The target is the guanine nucleotide exchange factor MSS4 homolog from Gamasina.

Target sequence: MSTEIVRDGKNKFQIQCPHCSSRILCEQTGAYLKQEMQVPKPDCVEETFETLEEFWKVESLMTFENIGMTKPSPSGVRYLTCCDCERGPLGIFDSPNDTAFVAIARVKNEPDSK

Starting antibody Fv, numbered sequentially along each chain: VH: EVQLQQSGPELVKPGASVKISCKTSGYTYTNPHMYWVKQSLGKSLEWIGGNYGEYIEPTYKQFFKGKATLTVDKSSSTAYMELRSLTSEDSAVYYCARRGGPNRKFMDFWGQGTSVTVSS VL: DIVMTQSQKFMSTSVGDRVSVTCKSSQNVRHKLAWYQQKPGQSPKALIYSISNRASGVPDHFTGSGSGTDFTLTISNVQSADLAEYFCQQYSPFQSTFGGGTKLEIK

Predicted starting complex, target first:
Amino acid sequence: MSTEIVRDGKNKFQIQCPHCSSRILCEQTGAYLKQEMQVPKPDCVEETFETLEEFWKVESLMTFENIGMTKPSPSGVRYLTCCDCERGPLGIFDSPNDTAFVAIARVKNEPDSK
Amino acid sequence: EVQLQQSGPELVKPGASVKISCKTSGYTYTNPHMYWVKQSLGKSLEWIGGNYGEYIEPTYKQFFKGKATLTVDKSSSTAYMELRSLTSEDSAVYYCARRGGPNRKFMDFWGQGTSVTVSS
Amino acid sequence: DIVMTQSQKFMSTSVGDRVSVTCKSSQNVRHKLAWYQQKPGQSPKALIYSISNRASGVPDHFTGSGSGTDFTLTISNVQSADLAEYFCQQYSPFQSTFGGGTKLEIK
């Protein structure tokens, strides 16, 4: 999976929103990162988390084609969303370091199958 | 046809606040991306910030944090900018402008502008 | 913040000429570069986005070019209706900045 979507340590293909296909990142702009992180579950009434382990790390918000950042949740965490359709969470934001982590499980990482 | 109609001119005293409206028509306001721009007389355009919807935090140029507050009312298809603690340096024409479309974050349609004059 | 610099404040030209308005960014803005036209007494109007794509209804004598940090708006076969000020803009989801503007005078 990761080797098919990673080239030179970065996303091989553009990254798209799974809900509206809007482009999140151009090719070769996110750094592949394997690290366990707690990410909010989608479609839950109350804030709950799951552990995800593969991310596109983005150290400059200028890099994104489309991304939104939520207001802090009740737990104080900020999440990434698609700015075009407002759906997510697509990942998490580390405010102290101005670093975004796009969860690979939450986005389209390759073109639709042939 | 897309149209952005802004509220009329404002003449206000220093220290006051003003709330500029930007009513949109000719497109669905379900995704209310609205940018705000300041233009002082004879000067360049200055981006103030953008509002991206109910759940996404508005963004502001650092200078305008605390000065401007951006809101939207989806039921009336109207975006608002409130400017507070006004000084003569806030005298300008203010524009609202919408994004050009998905993955096109430039400003494709602009309002007619709202003149704000802050006088002693 | 990303600074956008238009080194020429004024340019003077004649109908039929070719003129180039330049813009430089303080850091790489990738493709996120637009150009606007503002005629006297009017709101700005979009001309170019993503460096080289014309906005809807924009005549083809406006062309955009450049990459990274150096950008150019070219107006070929200048017409009297092109009397305006031209602004470049970098646009990201979280920050946008404009150049200082270039006023084009038509002799």
């Amino acid at each position: 999976m990761s080797t098919e979507i990673v080239r030179d340590g970065k996303n091989k293909f553009q990254i798209q929103c799974p809900h509206c296909s809007s482009r999140i990142l151009c090719e070769q702009t996110g750094a592949y990162l394997k690290q366990e992180m707690q990410v909010p579950k989608p479609d839950c009434v109350e804030e709950t988390f799951e552990t995800l382990e593969e991310f596109w790390k983005v150290e400059s918000l200028m890099t994104f084609e489309n991304i939104g950042m939520t207001k802090p949740s009740p737990s104080g965490v900020r999440y990434l969303t698609c700015c075009d359709c407002e759906r997510g969470p697509l990942g998490i934001f580390d405010s102290p370091n101005d670093t975004a982590f796009v969860a690979i499980a939450r986005v389209k990482n390759e073109p639709d199958s042939k | 046809e897309v149209q952005l109609q802004q509220s009329g001119p404002e003449l206000v005293k220093p220290g006051a606040s003003v709330k500029i409206s930007c009513k949109t028509s000719g497109y669905t306001y379900t995704n209310p991306h609205m940018y705000w721009v300041k233009q002082s007389l004879g000067k360049s355009l200055e981006w103030i910030g953008g509002n991206y919807g109910e759940y996404i935090e508005p963004t502001y140029k650092q200078f305008f944090k605390g000065k401007a507050t951006l809101t939207v009312d989806k039921s009336s298809s109207t975006a608002y900018m409130e400017l507070r603690s006004l000084t003569s340096e806030d005298s300008a024409v203010y524009y609202c402008a919408r994004r050009g479309g998905p993955n096109r974050k430039f400003m494709d349609f602009w309002g007619q502008g709202t003149s704000v004059t802050v006088s002693s | 913040d990303i600074v956008m610099t238009q080194s020429q404040k004024f340019m003077s030209t004649s109908v039929g000429d070719r003129v180039s308005v330049t813009c430089k960014s303080s850091q790489n803005v990738r493709h996120k570069l637009a150009w606007y036209q503002q005629k006297p007494g009017q709101s700005p109007k979009a001309l170019i986005y993503s460096i080289s794509n014309r906005a809807s209804g924009v005549p083809d004598h406006f062309t955009g070019s450049g990459s990274g940090t150096d950008f150019t708006l070219t107006i070929s076969n200048v017409q009297s209706a092109d009397l305006a000020e031209y602004f470049c803009q970098q646009y990201s989801p979280f920050q946008s900045t404009f150049g200082g503007g270039t006023k084009l005078e038509i002799k």

Every structure and outcome here is a computed prediction, and none is a laboratory measurement.

## Design 1: VH P102K, VL Q90I

VH P102, in CDR-H3, only grazes target D84, and VL Q90, in CDR-L3, only grazes target M62. With lysine and isoleucine in their places, predicted binding is improved over the starting design.

VH K102 hydrogen-bonds to the backbone of target C20 and packs on S22, while VL I90 packs on target M62. Lysine reaches farther than proline, and isoleucine is a natural partner for methionine, so either could contribute. VH N31 loses its hydrogen bond to the target D84 backbone, and VH H33 its packing on target C83. Both mutations are kept, making this the current lead.

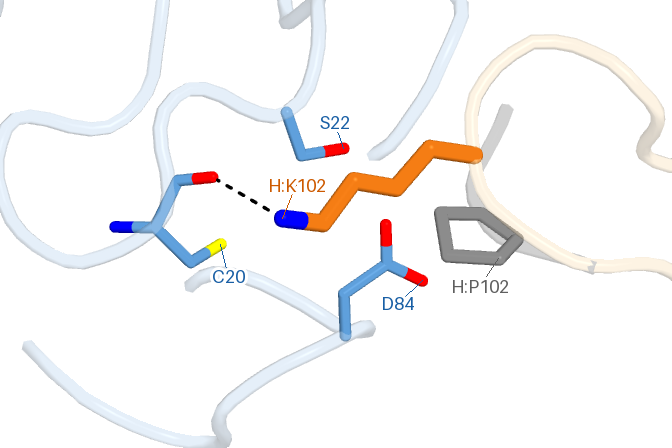
VH P102K near target C20, S22 and D84, with the old side chain in gray, the new one in orange and target residues in blue. Only one of the repeated predictions is pictured each time, with dashes for its possible hydrogen bonds; a bond that most other predictions lack is treated as absent in the text.

## Design 2: VH N31R, VH Y55H

In the current lead, VH N31 in CDR-H1 hydrogen-bonds to target E86, and VH Y55 in CDR-H2 brushes target T70, K71 and E86. The pair of mutations leaves predicted binding essentially unchanged.

VH R31 hydrogen-bonds to the target D84 backbone. VH H55 packs on target E86 and bonds to it through its own backbone, but VH K102 stops packing on target S22. The gains and losses seem to cancel, and neither mutation is kept.

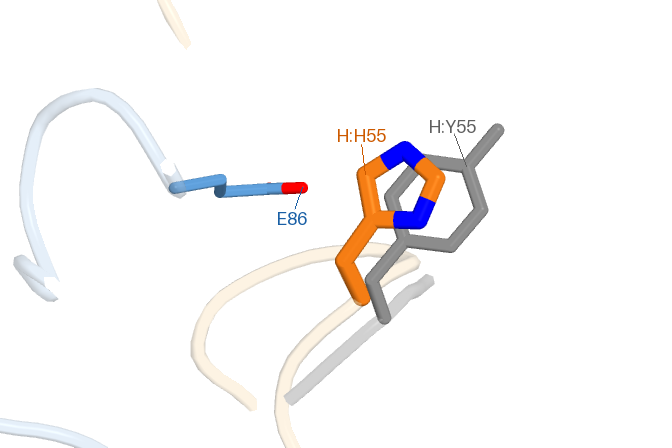
VH Y55H beside target E86.

## Design 3: VH G53W, VH I56L, VL F94K

In CDR-H2, VH G53 lies at the edge of target E86, and VH I56 packs on target G68, C83 and E86. In CDR-L3, VL F94 rests on the hydrophobic target residues L61, I67 and M69. The predicted effect of changing all three is strongly negative.

No reliable pose emerges, so there are no new contacts to interpret. Tryptophan may crowd the space around the glycine, leucine branches differently from isoleucine, and lysine brings a charge to a nonpolar patch. Any of these could matter, and all three mutations are dropped.

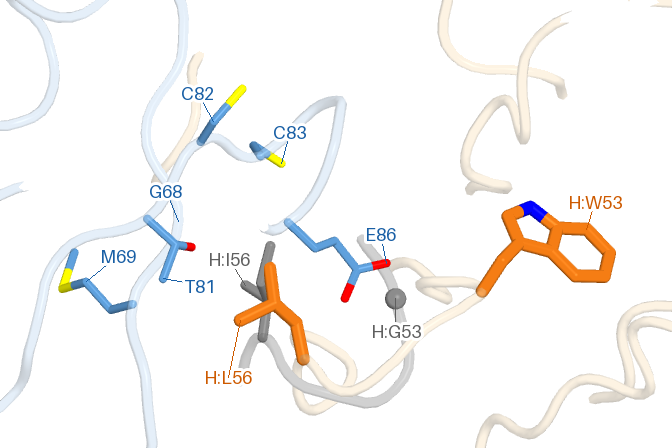
VH I56L and G53W with target G68, M69, T81, C82, C83 and E86.

## Design 4: VH G53T, VH E54Q, VH R99K

VH G53 has little contact with target E86, while the backbone of VH E54 hydrogen-bonds to it. VH R99, in CDR-H3, forms a salt bridge with target D84. Predicted binding stays about level.

VH Q54 keeps the backbone bond, and VH K99 keeps the salt bridge. VH T53 and H33 add hydrogen bonds to target E86, and VH N103 gains contact with target S22. New polar contacts may bring little because their partners must give up bonds to water. The current lead stands.

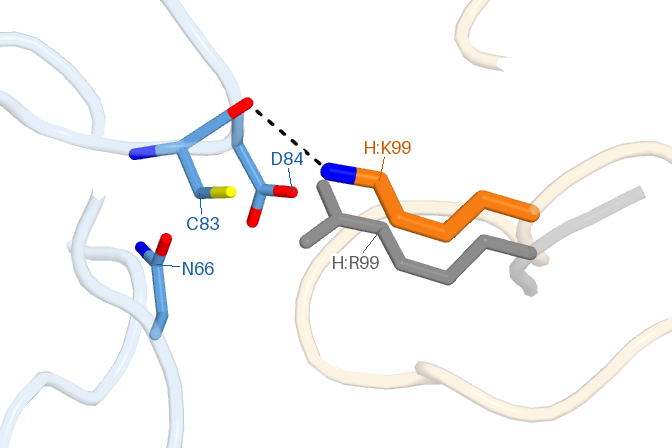
VH R99K near target N66, C83 and D84.

## Design 5: VH N31R, VH N103S

Here the mutations replace VH N31, with its hydrogen bond to target E86, and VH N103, which lightly touches target R23 from CDR-H3. The result is neither a clear predicted gain nor a loss.

VH R31 forms a salt bridge with target D84, VH S103 makes no lasting contact, and VH K102 again loses its packing on target S22. Since VH R99 and K105 pair with that aspartate from the start, another positive charge may have little to add. Neither mutation is retained.

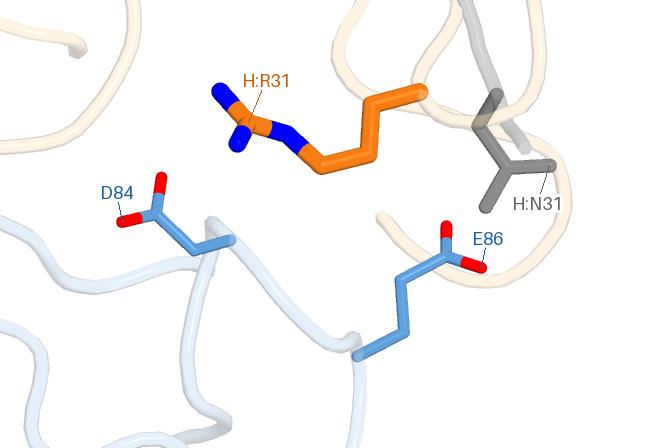
VH N31R with target D84 and E86.

## Design 6: VH N31Y, VH I56Y

Tyrosine replaces both VH N31, which bonds to target E86, and VH I56, which packs on target G68, C83 and E86. This combination is predicted to diminish binding.

VH Y31 scarcely reaches target E86. VH Y56 packs on target M69, T70, T81 and E86 and hydrogen-bonds to T81 and the E86 backbone, but no longer packs on G68 or C83. A longer list of contacts can still mean a poorer fit. The ring may not suit the isoleucine's niche, although the lost bond at VH 31 could also matter. Both mutations are discarded.

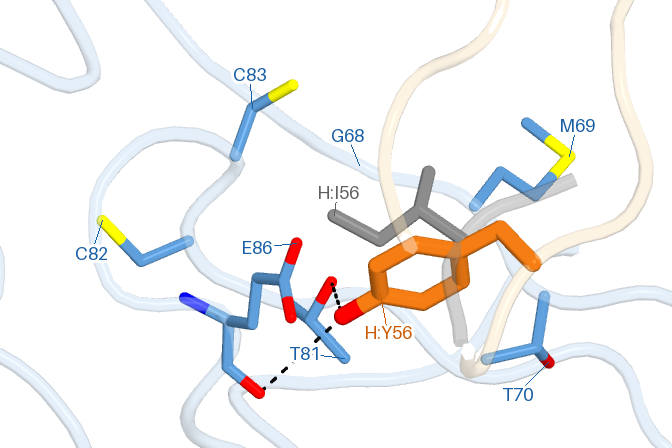
VH I56Y among target G68, M69, T70, T81, C82, C83 and E86.

## Design 7: VH I56S, VH E57R

Next to VH I56 and its niche by target G68 and C83, VH E57 forms a salt bridge with target R78, packs on K71 and shares a backbone-to-backbone hydrogen bond with M69. Mutating both neighbors gives a large predicted loss.

VH S56 only skims target G68, M69 and T81. VH R57 still packs on target K71, but the backbone bond is gone and its positive charge sits close to target R78. Lost packing and charge repulsion probably compound each other, and the current lead stays.

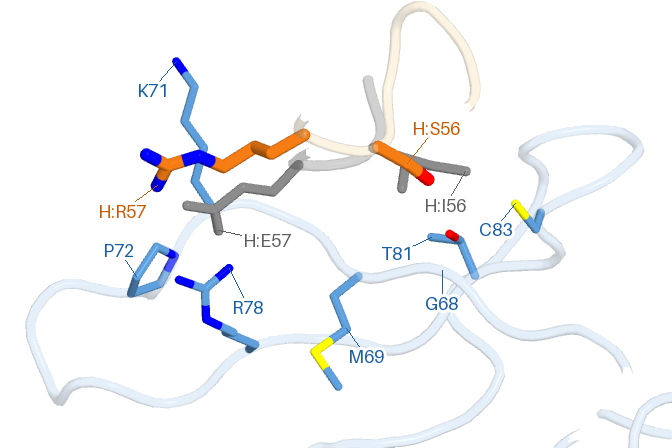
VH I56S and E57R with target G68, M69, K71, R78, T81 and C83.

## Design 8: VH K105M, VL K32M

VH K105, in CDR-H3, forms a salt bridge with target D84. VL K32, in CDR-L1, packs on target E65, forms a salt bridge with it and hydrogen-bonds to the backbone of target M62 and F64. Replacing both lysines with methionine is predicted to boost binding.

VH M105 packs on target C83, and VL M32 on target E65. VH R99 and K102 now pack on target D84, and VH N103 hydrogen-bonds to target S22. Methionine offers much of lysine's reach without the cost of burying a charge, which may outweigh the lost salt bridges. The design becomes the current lead, with both mutations.

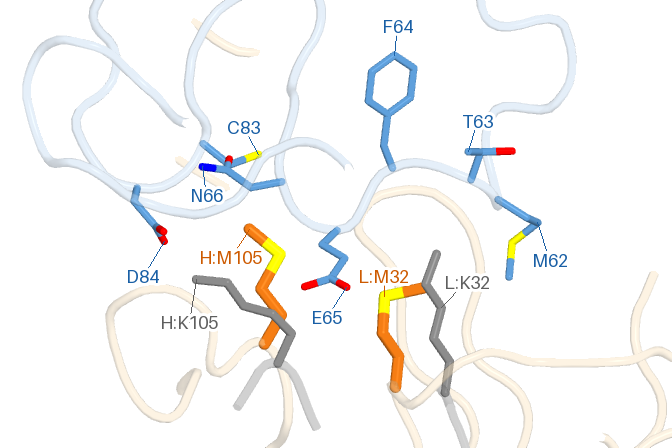
VL K32M and VH K105M near target M62, F64, E65, N66, C83 and D84.

## Design 9: VH Y29H, VH I56G, VH K102I

VH Y29, in CDR-H1, has no stable contact with the target. VH I56 packs on target G68 and C83, and VH K102 bonds to the target C20 backbone while packing on S22 and D84. Predicted binding is sharply reduced.

The complex has no dependable pose. Glycine removes the side chain at VH 56, and isoleucine at VH 102 cannot supply lysine's side-chain hydrogen bond. Both are plausible causes, and an indirect effect of VH H29 remains possible. None is carried forward.

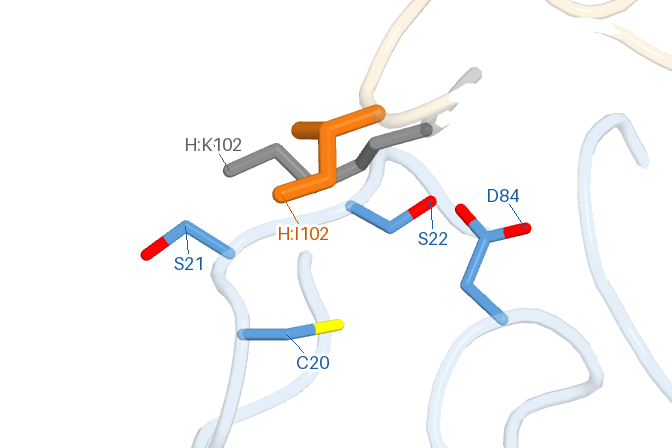
VH K102I near target C20, S21, S22 and D84.

## Design 10: VH G53N, VL Q95D

VH G53 is in marginal contact with target E86, and VL Q95, in CDR-L3, packs on target M62. The predicted effect is roughly neutral.

VH N53 packs on and hydrogen-bonds to target E86, as VH H33 gains a bond to it too. The backbone of VH E54 switches from target E86 to K71, which VH Y55 also engages. VL D95 still packs on target M62, but VL I90 no longer does, and VH R99 loses packing on target D84. The contacts seem merely reshuffled, and neither mutation is kept.

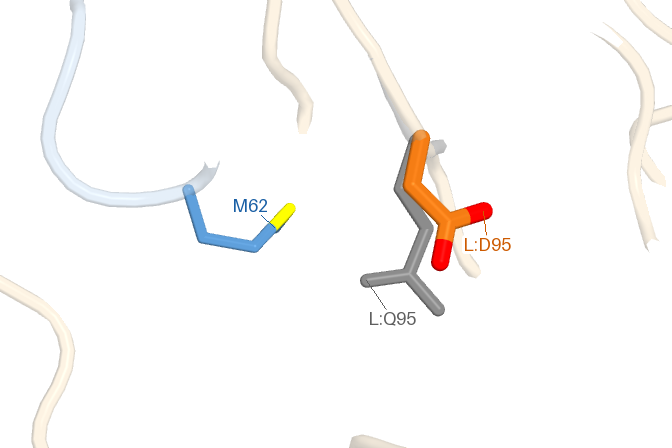
VL Q95D beside target M62.

## Design 11: VH Y52W, VL F94P

VH Y52, in CDR-H2, packs on target C83, while VL F94 covers target L61, F64, I67 and M69. Together the mutations are predicted to diminish binding greatly.

VH W52 keeps the contact with target C83, but VL P94 packs only on target L61. VL I90 also loses target M62, and VL P93 loses target N66. Uncovering the hydrophobic patch is the likelier cause, though the tryptophan is not tested alone. Both are set aside.

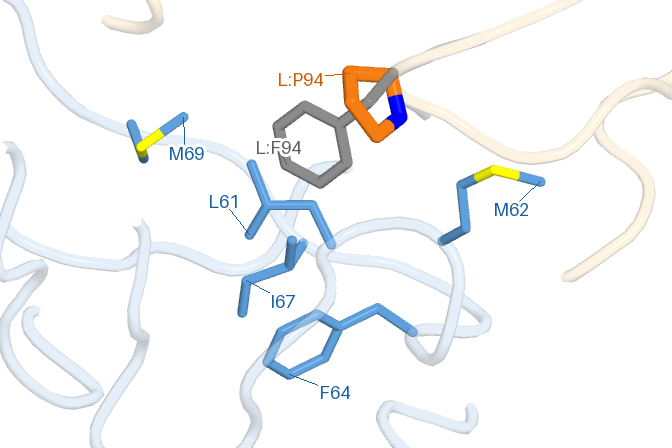
VL F94P with target L61, M62, F64, I67 and M69.

## Design 12: VH R99Y, VL P93K, VL F94L

VH R99 packs on target D84 and forms a salt bridge with it. In CDR-L3, VL P93 packs on target E65 and N66, next to VL F94 on the hydrophobic patch. The predicted loss is large.

VH Y99 makes no persistent contact, and VL K93 takes up a salt bridge with target D84 and packs on C83. VL L94 holds target L61 and I67 but not F64 or M69. VH E54, N103 and M105 lose contacts as well. Leucine may be too small for the patch, and moving the salt bridge to another loop may disturb its neighbors. The current lead remains.

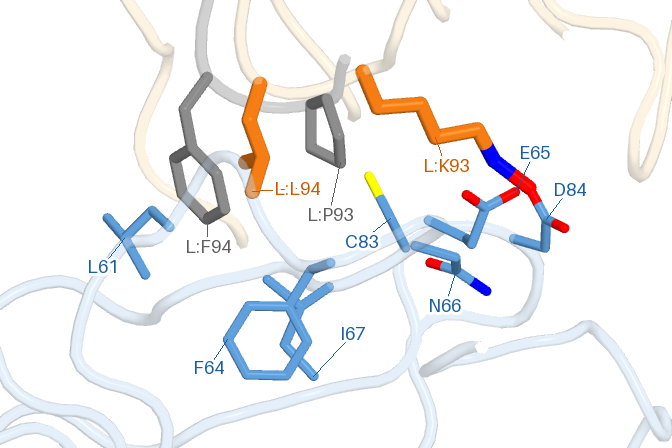
VL F94L and P93K with target L61, F64, E65, N66, I67, C83 and D84.

## Design 13: VH Y55K, VH R99K, VL R30L

VH Y55 brushes target M69, T70 and E86, and VH R99 packs and pairs with target D84. VL R30, in CDR-L1, just reaches target T29 and T63. Predicted binding is improved.

VL L30 packs on target C26, VH K99 preserves the salt bridge, and VH K55 remains peripheral. VH H33 gains a hydrogen bond to target E86 as VH E54 loses one. The new nonpolar contact is an appealing explanation, especially since VH R99K was part of the neutral design 4, but no mutation is isolated. All three enter the current lead.

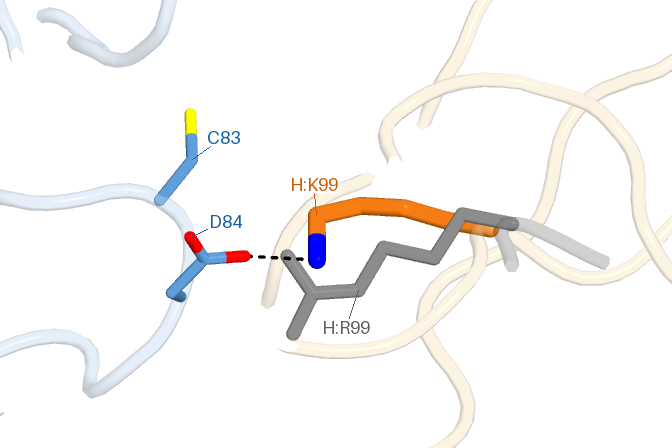
VH R99K near target C83 and D84.

## Design 14: VH K99R, VL M32K

VH K99 pairs with target D84, and VL M32 packs on target E65. Returning both to their starting residues has a negative predicted effect.

VH R99 keeps the salt bridge. VL K32 regains its bonds to the target M62 and F64 backbone, but neither packs nor pairs with E65. VH E54 and K55 gain contacts with target E86 while VH H33 loses its bond there, and VH M105 and VL P93 lose target C83 and N66, respectively. This fits a preference for methionine at VL 32, though VH 99 changes too. Neither reversal is kept.

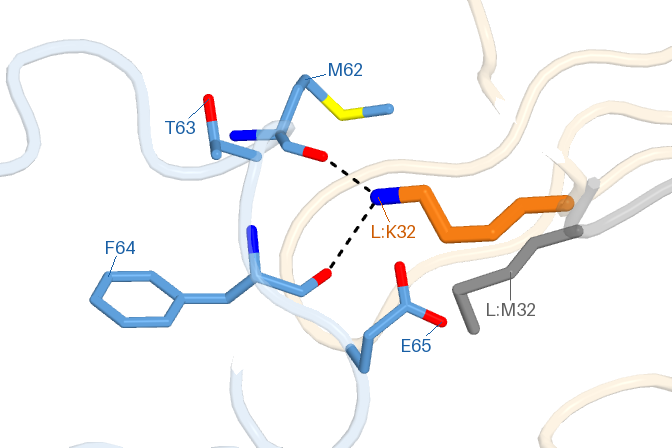
VL M32K with target M62, T63, F64 and E65.

## What the target favors

Design 13 is the best overall. It carries VH Y55K, R99K, P102K and K105M with VL R30L, K32M and Q90I. Its interface is confidently modelled, and its predicted binding is greatly improved over the start.

Final sequence: VH: EVQLQQSGPELVKPGASVKISCKTSGYTYTNPHMYWVKQSLGKSLEWIGGNYGEKIEPTYKQFFKGKATLTVDKSSSTAYMELRSLTSEDSAVYYCARKGGKNRMFMDFWGQGTSVTVSS VL: DIVMTQSQKFMSTSVGDRVSVTCKSSQNVLHMLAWYQQKPGQSPKALIYSISNRASGVPDHFTGSGSGTDFTLTISNVQSADLAEYFCQIYSPFQSTFGGGTKLEIK

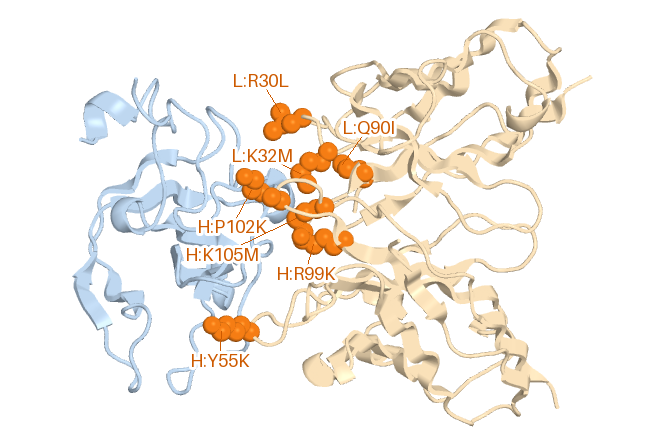
The final complex, with the target in pale blue, the binder in pale orange and side chains that differ from the start as orange spheres.

The predictions favor keeping phenylalanine at VL 94, over target L61, F64, I67 and M69, and isoleucine at VH 56, against target G68, T81 and C83. Every design that replaces either loses predicted binding, although always alongside other mutations.

Among the polar contacts, they favor an acidic VH 57 facing target R78, a basic VH 99 facing target D84, and lysine at VH 102 reaching the target C20 backbone. Around these, nonpolar side chains appear to suit VL 30 by target C26, VL 32 by E65, VL 90 by M62 and VH 105 by N66 and C83.

Extra hydrogen bonds to target E86 or more positive charge at D84 bring no clear predicted gain by themselves. The changes to avoid appear to be a positive charge beside target R78, a smaller or charged residue at VL 94, a different shape at VH 56, and possibly a bulky ring at VH 53.